Substitutions in an antibody Fv against a WXG100 family protein

The target is a WXG100 family type VII secretion target from Pseudogracilibacillus auburnensis: MDVIIDSKKLAEAKQIASNIETSIKRTEMYCGTLVSTVASSSWKGKSRDAFLSYIEIIEGYHKDLTSAVQLQTQALNNLERYINEFSKDNRVSRIRNL

The starting antibody Fv is: VH: QVQLVQSGAEVKKPGSSVKVSCKASGGTSYNPLVSWVRQAPGQGLEWMGWIIILIGKTNYAQKFQGRVIITADESSNTAYMELNSLKSEDTAVYYCAKSSLGKSWRRLRDNVGILDIWGQGTMVTVSS VL: DIVLTQTPLSLPVSLGDQASISCRSSQSLLDDDGNTYLHWYLQKPGQSPKLLIYKVSNRFSGVPDRFSGSGSGTDFTLKISRVEAEDLGVYFCSQNLENLRSTFGAGTKLELK

In silico complex, binder last:
Amino acid sequence: MDVIIDSKKLAEAKQIASNIETSIKRTEMYCGTLVSTVASSSWKGKSRDAFLSYIEIIEGYHKDLTSAVQLQTQALNNLERYINEFSKDNRVSRIRNL
Amino acid sequence: QVQLVQSGAEVKKPGSSVKVSCKASGGTSYNPLVSWVRQAPGQGLEWMGWIIILIGKTNYAQKFQGRVIITADESSNTAYMELNSLKSEDTAVYYCAKSSLGKSWRRLRDNVGILDIWGQGTMVTVSS
Amino acid sequence: DIVLTQTPLSLPVSLGDQASISCRSSQSLLDDDGNTYLHWYLQKPGQSPKLLIYKVSNRFSGVPDRFSGSGSGTDFTLKISRVEAEDLGVYFCSQNLENLRSTFGAGTKLELK
């Protein structure tokens, strides 16, 4: 299994992963604000309770997505470190001997 | 955890205004309600109002209605409390506070107004 | 406005004593969600208030188990089973039942005899 790694495409993938993490955090803020708005309001009864229960279900999905994106970012960072260590050993030595 | 850092002490003349800032820093992933509470020297705690930072929704204690303006800047995660027409009776330490008990949307639902994170306080002295 | 009345306003103790502080509300603090929105804070001299107990009986993280809260409806009690020097200060009860609008009791000063 031979893989040709393009350092430019790796950098692009890391930027996209960073953007996704930012979006996930913004969603977290919006939903926290929604819950706080409901909690501070005079809305009471079964319809409010049902709405908040639905939000709790969405929280489960959001937590799973957050964990998956964090693992993805970690994997990309580990890959970049490995590439950088090989590039320094092989390419710099070959270039300087020219 | 979340920390609340307030602006420094101020000395004001009667009839003027003061604006105290409260910056939240550290790892909260929620945009919770920020409350303002004051304490005159040797006196008890007095709630002034709250704000929900992202949408700017406010609620003020009746005593301060018309004199207090609570605002926020979501990009800097900073809340502000402005108190107008200052009197000597407004000499107090002013605190911002918020809940960290809302570490999930479920817990936030029940706990958003429970104040476990407090700023260091801002002394405002009103004297002629 | 929901009024909270604390008694006593001053509570002199010796170290190791049991202490009991009462908070009475002008109306029930039980919400239709089943929660009761009564909380306890401690303020030591020169410090910001610190949360001790929330929703009647839940100890906040790091609060020793010598602190306990009880009560229902309009009558609430904070109990300290064995007072230590670090427990000295002013205790406030608080509520935030309607629209998260808060009020505080006048405070109870726990001090050495």
């Amino acid at each position: 299994m031979d893989v040709i790694i393009d350092s430019k495409k790796l950098a692009e993938a890391k930027q996209i992963a960073s953007n996704i993490e930012t979006s996930i955090k913004r969603t977290e803020m919006y939903c926290g604000t929604l819950v706080s708005t409901v909690a501070s309001s005079s809305w009471k009864g079964k319809s409010r309770d049902a709405f908040l229960s639905y939000i709790e279900i969405i929280e489960g999905y959001h937590k799973d997505l957050t964990s998956a994106v964090q693992l993805q970012t970690q994997a990309l960072n580990n890959l970049e470190r490995y590439i950088n260590e090989f590039s320094k050993d092989n390419r710099v030595s070959r270039i300087r001997n020219l | 955890q979340v920390q609340l850092v307030q602006s420094g002490a101020e000395v004001k003349k009667p009839g003027s205004s003061v604006k105290v800032s409260c910056k939240a820093s550290g790892g909260t992933s929620y945009n919770p309600l920020v409350s303002w509470v004051r304490q005159a020297p040797g006196q008890g705690l007095e709630w002034m109002g709250w704000i929900i930072i992202l949408i700017g929704k406010t609620n003020y204690a009746q005593k301060f209605q018309g004199r207090v303006i609570i605002t926020a800047d979501e990009s800097s995660n900073t809340a502000y409390m402005e108190l107008n027409s200052l009197k000597s009776e407004d000499t107090a330490v002013y605190y911002c506070a918020k809940s960290s008990l809302g570490k999930s949307w479920r817990r936030l639902r029940d706990n958003v107004g429970i104040l476990d994170i407090w700023g260091q306080g801002t002394m405002v002295t009103v004297s002629s | 406005d929901i009024v909270l009345t604390q008694t006593p306003l001053s509570l002199p103790v010796s170290l190791g004593d049991q202490a009991s502080i009462s908070c009475r509300s002008s109306q029930s603090l039980l919400d239709d969600d089943g929660n009761t929105y009564l909380h306890w804070y401690l303020q030591k001299p020169g410090q910001s208030p610190k949360l001790l107990i929330y929703k009647v009986s839940n100890r906040f993280s790091g609060v020793p188990d010598r602190f306990s809260g009880s009560g229902s409806g309009t009558d609430f009690t904070l109990k300290i089973s064995r007072v230590e020097a670090e427990d000295l200060g002013v205790y406030f009860c608080s509520q935030n039942l309607e629209n998260l609008r808060s009020t505080f009791g006048a405070g109870t000063k726990l001090e050495l005899k």

The site is a mostly helical surface, with a loop around target Ser41 to Gly45. Heavy-chain CDR-H2 lies against target Tyr30, Thr33, Ser36, Thr37 and Ser40, while CDR-H3 reaches nonpolar residues beside the acidic Glu56 and Glu59. The light chain meets target Ala39, Ser40 and the loop. Numbering runs sequentially along each chain and follows no antibody scheme. All structures and binding effects described here are computed predictions, not measurements.

The starting Fv serves as the current lead for the heavy-chain substitution I52N. Ile52, in CDR-H2, rests against target Ser36 and Thr37. The variant is predicted to be affinity-lowering and is set aside. Asn52 cannot be placed reliably, so a preference for nonpolar surface here is only an inference.

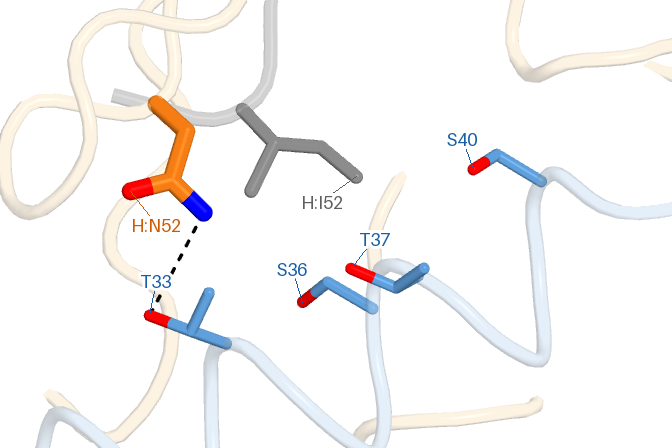
Heavy-chain I52N is shown with the old side chain in gray, the new one in orange, and target Thr33, Ser36, Thr37 and Ser40 in blue. Each close-up shows one of several predicted models, with close polar atoms joined by dashes; a bond that most other predictions lack is treated as absent in the text.

Light-chain L100R replaces a CDR-L3 leucine that touches target Ala39 and Ser40. Relative to the current lead, it is expected to benefit binding, and it is carried forward. Arg100 lies against target Ser40, while heavy-chain Ile52, Ile55 and Lys57 lose contacts with target Ser36, Thr33 and Ser40, respectively. These changes do not explain the gain.

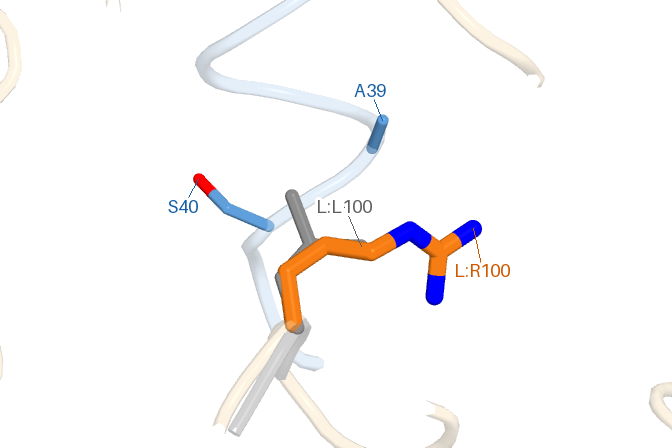
Light-chain L100R is shown beside target Ala39 and Ser40.

Heavy-chain Y30K alters a CDR-H1 tyrosine that, in the current lead, touches target Met29 and hydrogen-bonds to Thr33. Modelled binding is essentially unaltered, and the substitution is not kept. Lys30 forms a salt bridge with target Glu28, but heavy-chain Leu108 loses target Val35 and light-chain Asn99 loses its hydrogen bond to target Ser42. The gains and losses may cancel.

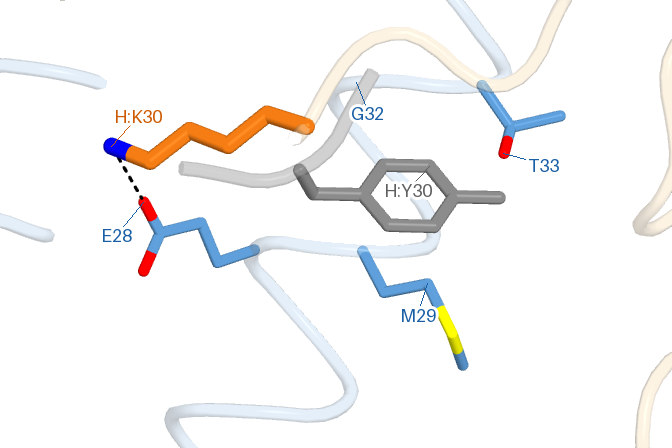
Heavy-chain Y30K is shown with target Glu28, Met29, Gly32 and Thr33.

Heavy-chain R107E reverses the charge of a CDR-H3 residue with no stable target contact. Set against the current lead, the design is about equal in predicted binding, so Arg107 stays. Glu107 also makes no lasting contact. Heavy-chain Leu108 loses target Val35 and heavy-chain Arg109 loses its salt bridge to target Glu56, apparently at little cost.

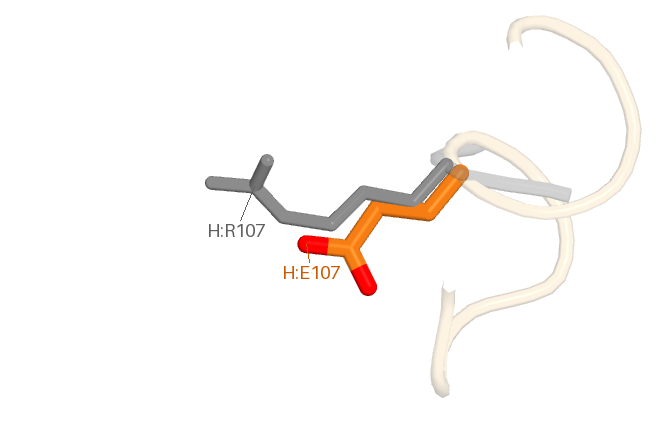
Heavy-chain R107E is shown with no target residue near enough to draw.

Light-chain N99D changes a CDR-L3 asparagine that hydrogen-bonds to target Ser42 and the backbone of Ser40. The design shows a loss in predicted affinity and is dropped. Asp99 only grazes target Ser40, Ser41 and Ser42. Aspartate is similar in size but lacks the amide hydrogen-bond donor, which this stretch of the target probably requires.

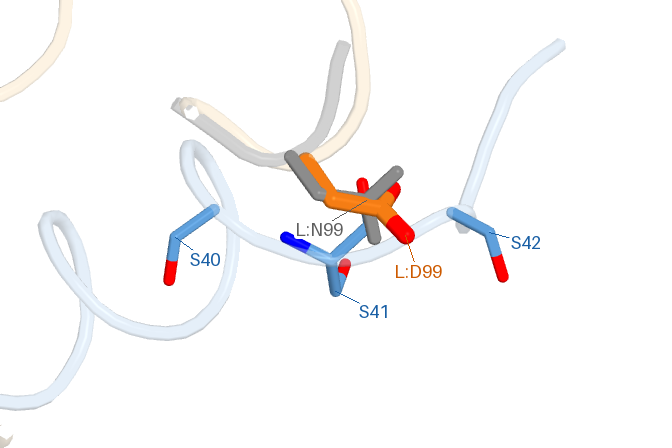
Light-chain N99D is shown with target Ser40, Ser41 and Ser42.

Light-chain R100W puts an indole ring in place of the arginine lying against target Ser40. Predicted affinity decreases sharply, and the current lead stands. No dependable placement emerges for Trp100. The broad, rigid ring may fit poorly where a flexible side chain can adapt.

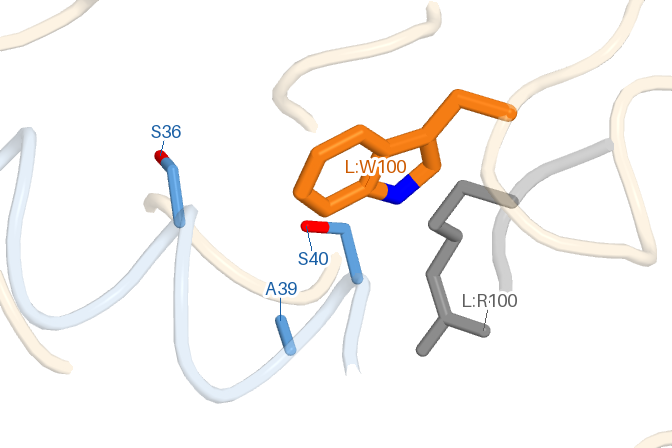
Light-chain R100W is shown with target Ser36, Ala39 and Ser40.

Light-chain R100P exchanges the same arginine, next to target Ser40, for proline. This variant is computed to be strongly affinity-lowering, and Arg100 is retained. The position of Pro100 is also uncertain. Proline restricts the backbone and could distort CDR-L3, which also carries Asn99.

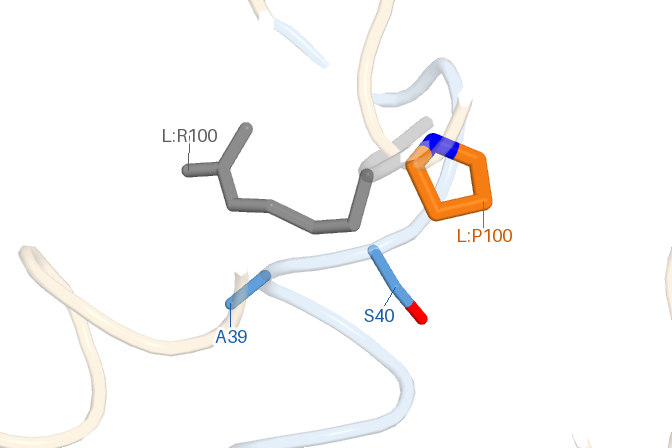
Light-chain R100P is shown with target Ala39 and Ser40.

Heavy-chain I55G removes a CDR-H2 side chain that only brushes target Thr33 and Thr37. It is expected to be neutral for binding and is not adopted. Gly55 has no persistent contact, and the result suggests that the isoleucine contributes little.

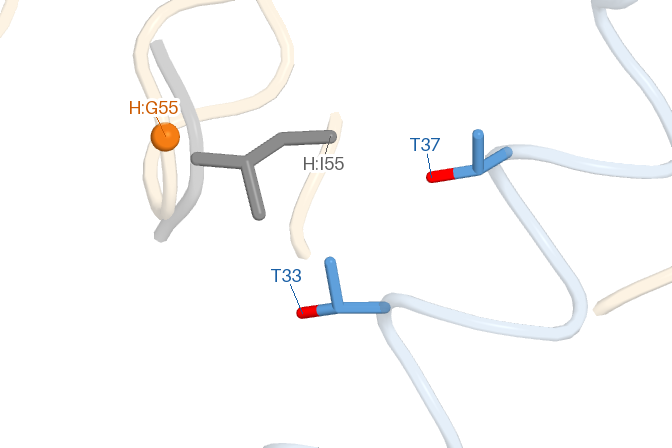
Heavy-chain I55G is shown with target Thr33 and Thr37.

Heavy-chain I52D introduces a charge where Ile52 rests on target Thr37. It produces weaker modelled binding, so the isoleucine stays. Asp52 and heavy-chain Ile55 now touch target Thr33, heavy-chain Glu74 pairs with target Arg26, and light-chain Arg100 hydrogen-bonds to the target Ala39 backbone. However, heavy-chain Leu54 loses target Thr33 and light-chain Asn99 loses target Ser42. Both polar replacements fare worse, which suggests that position 52 suits a nonpolar group able to meet the threonine methyl.

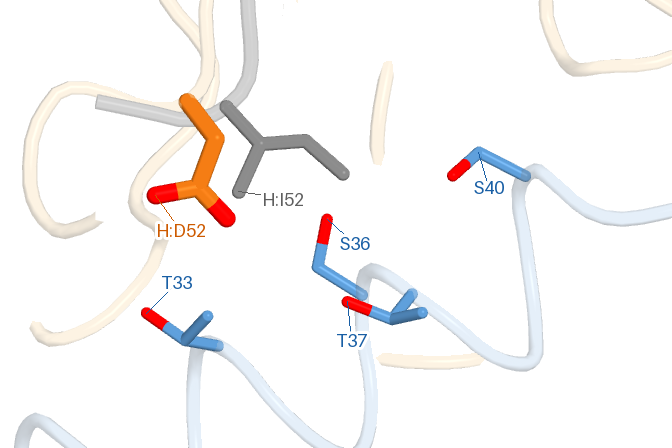
Heavy-chain I52D is shown with target Thr33, Ser36, Thr37 and Ser40.

Heavy-chain P32V replaces a CDR-H1 proline seated against target Thr33 and Ser36. Its predicted binding is hard to distinguish from that of the current lead, which is retained. Val32 makes only glancing contact with target Gly32, Thr33 and Ser36. Valine is close to proline in size, which may be why it is tolerated.

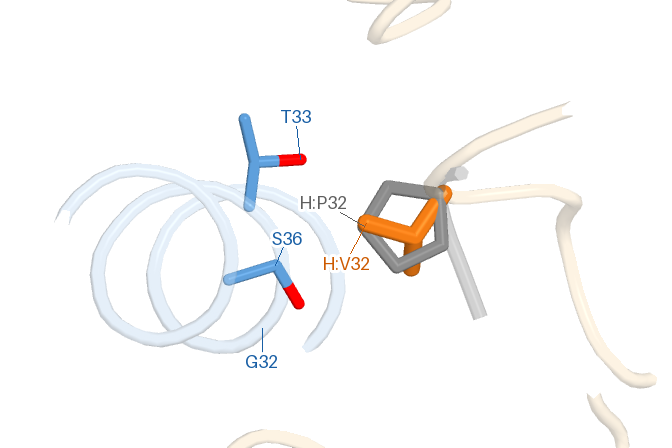
Heavy-chain P32V is shown with target Gly32, Thr33 and Ser36.

Heavy-chain V112H enlarges a CDR-H3 residue that just reaches target Ser36 and Ala39. The design shows a loss in computed affinity and is set aside. His112 sits more fully against both residues, so added contact is no guarantee of improvement. The cost may come from burying a larger, polar ring without a hydrogen-bond partner.

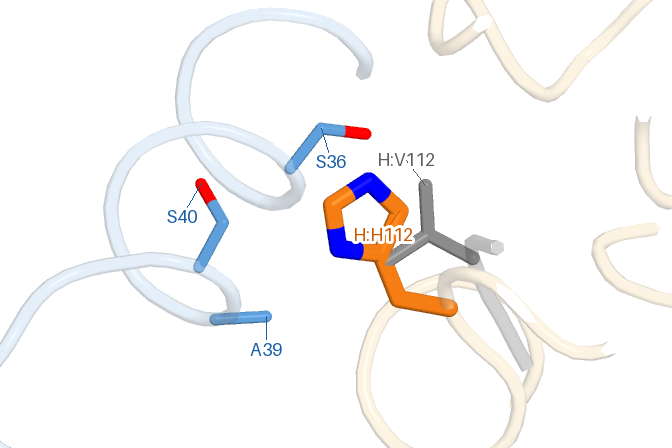
Heavy-chain V112H is shown with target Ser36, Ala39 and Ser40.

Heavy-chain R109Y changes a CDR-H3 arginine that touches target Leu52 and forms a salt bridge with Glu56. Predicted affinity increases, and this design, which retains light-chain L100R, becomes the current lead. Tyr109 nestles among target Val35, Val38, Ala39, Arg48 and Leu52 and hydrogen-bonds to Arg48. Light-chain Asp32 gains contact with target Lys44 and a hydrogen bond to the Gly45 backbone. An aromatic ring with a polar tip probably suits this largely nonpolar patch well enough to outweigh the loss of salt bridges from heavy-chain Arg109 and Arg106 to target Glu56.

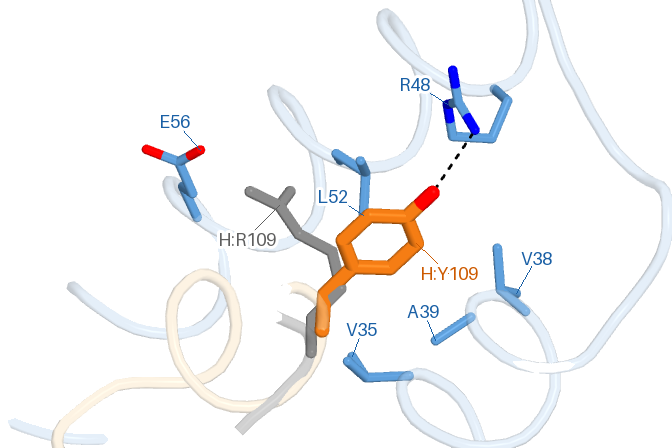
Heavy-chain R109Y is shown with target Val35, Val38, Ala39, Arg48, Leu52 and Glu56.

Heavy-chain W105D replaces a CDR-H3 tryptophan that contacts target Cys31, Ile55, Ile58, Glu59 and His62, and whose backbone hydrogen-bonds to Glu59. The variant is predicted to lower affinity greatly and is discarded. Asp105 holds no stable contact, and heavy-chain Arg106 leaves target Glu56, although heavy-chain Ile52 and Val112 pick up target Ser36 and Ala39, respectively. A small carboxylate presumably cannot fill the space the indole occupies and may be repelled by target Glu59.

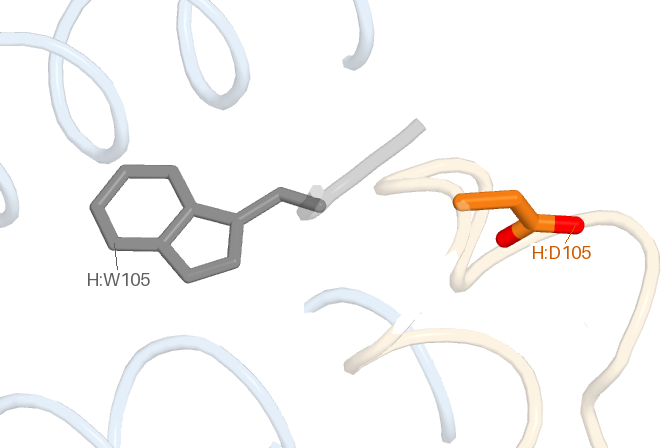
Heavy-chain W105D is shown with the old binder overlaid on the new pose and no target residue near enough to draw.

Heavy-chain P32L substitutes the proline that now sits against target Gly32, Thr33 and Ser36. It is expected to be highly detrimental to binding, and Pro32 remains. Leu32 finds no lasting contact, and the antibody shifts on the target. Heavy-chain Trp50, Ile52 and Leu54 lose target Ser40, Thr37 and Tyr30, respectively, while heavy-chain Ile55 and Lys57 make new contacts. Since valine is tolerated in an earlier lead, the longer reach of leucine is a likelier cause than loss of the proline ring.

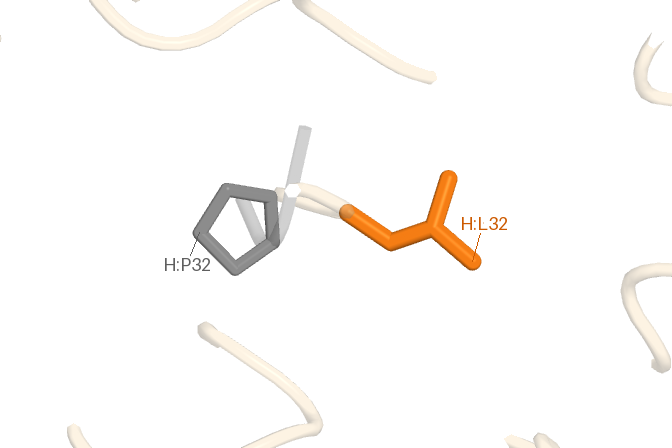
Heavy-chain P32L is shown with the old binder overlaid on the new pose and no target residue within drawing range.

Light-chain D32T alters a CDR-L1 aspartate that touches target Lys44, hydrogen-bonds to the Gly45 backbone and forms a salt bridge with Arg48. It leaves modelled binding about the same and is not kept. Thr32 hydrogen-bonds to target Arg48, and heavy-chain Arg106 regains its salt bridge with target Glu56, which together may compensate.

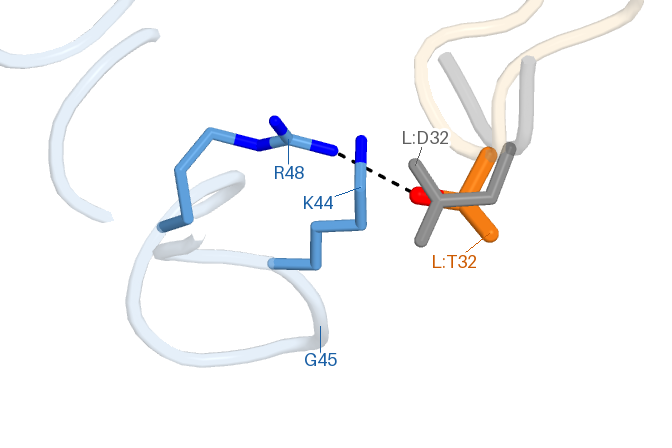
Light-chain D32T is shown with target Lys44, Gly45 and Arg48.

Light-chain D31A replaces the neighboring aspartate, which forms a salt bridge with target Lys44. Set against the current lead, its predicted binding is comparable, and Asp31 stays. Ala31 makes no stable contact and heavy-chain Tyr109 loses target Val35, while heavy-chain Arg106 again pairs with target Glu56. The bridge to target Lys44 may be worth little, or its loss may be offset.

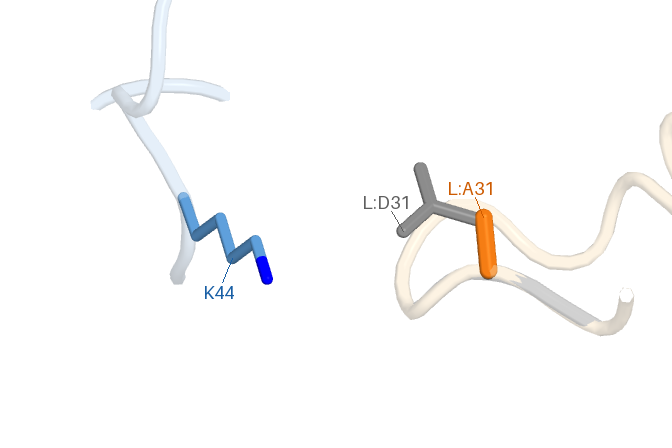
Light-chain D31A is shown with target Lys44.

The best design overall combines light-chain L100R with heavy-chain R109Y. It is predicted to bind far better than the starting Fv, with moderate confidence in the modelled interface. Its sequence is: VH: QVQLVQSGAEVKKPGSSVKVSCKASGGTSYNPLVSWVRQAPGQGLEWMGWIIILIGKTNYAQKFQGRVIITADESSNTAYMELNSLKSEDTAVYYCAKSSLGKSWRRLYDNVGILDIWGQGTMVTVSS VL: DIVLTQTPLSLPVSLGDQASISCRSSQSLLDDDGNTYLHWYLQKPGQSPKLLIYKVSNRFSGVPDRFSGSGSGTDFTLKISRVEAEDLGVYFCSQNLENRRSTFGAGTKLELK

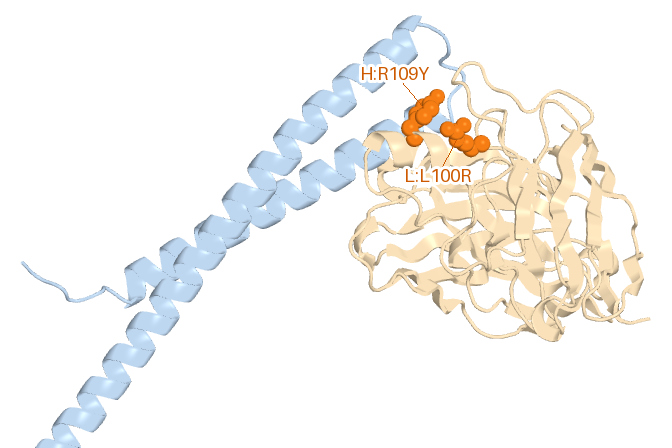
The whole complex is shown with the target in pale blue, the binder in pale orange, and light-chain Arg100 and heavy-chain Tyr109 as orange spheres.

The predictions favor an interface carried by aromatic residues in heavy-chain CDR-H3: Trp105 against target Cys31, Ile55 and Ile58, and Tyr109 on the patch around target Val35, Arg48 and Leu52. In support, they favor a nonpolar residue at heavy-chain position 52 and compact residues at heavy-chain positions 32 and 112. Near target Ser40, they prefer the amide of light-chain Asn99 and an arginine at light-chain position 100, although the reason for the arginine is unclear.

Individual salt bridges appear less important, and heavy-chain positions 30, 55 and 107 and light-chain positions 31 and 32 each tolerate the one substitution tried. In the heavy chain, the predictions argue against aspartate at 105, asparagine or aspartate at 52, leucine at 32 and histidine at 112. In the light chain, they argue against aspartate at 99 and tryptophan or proline at 100.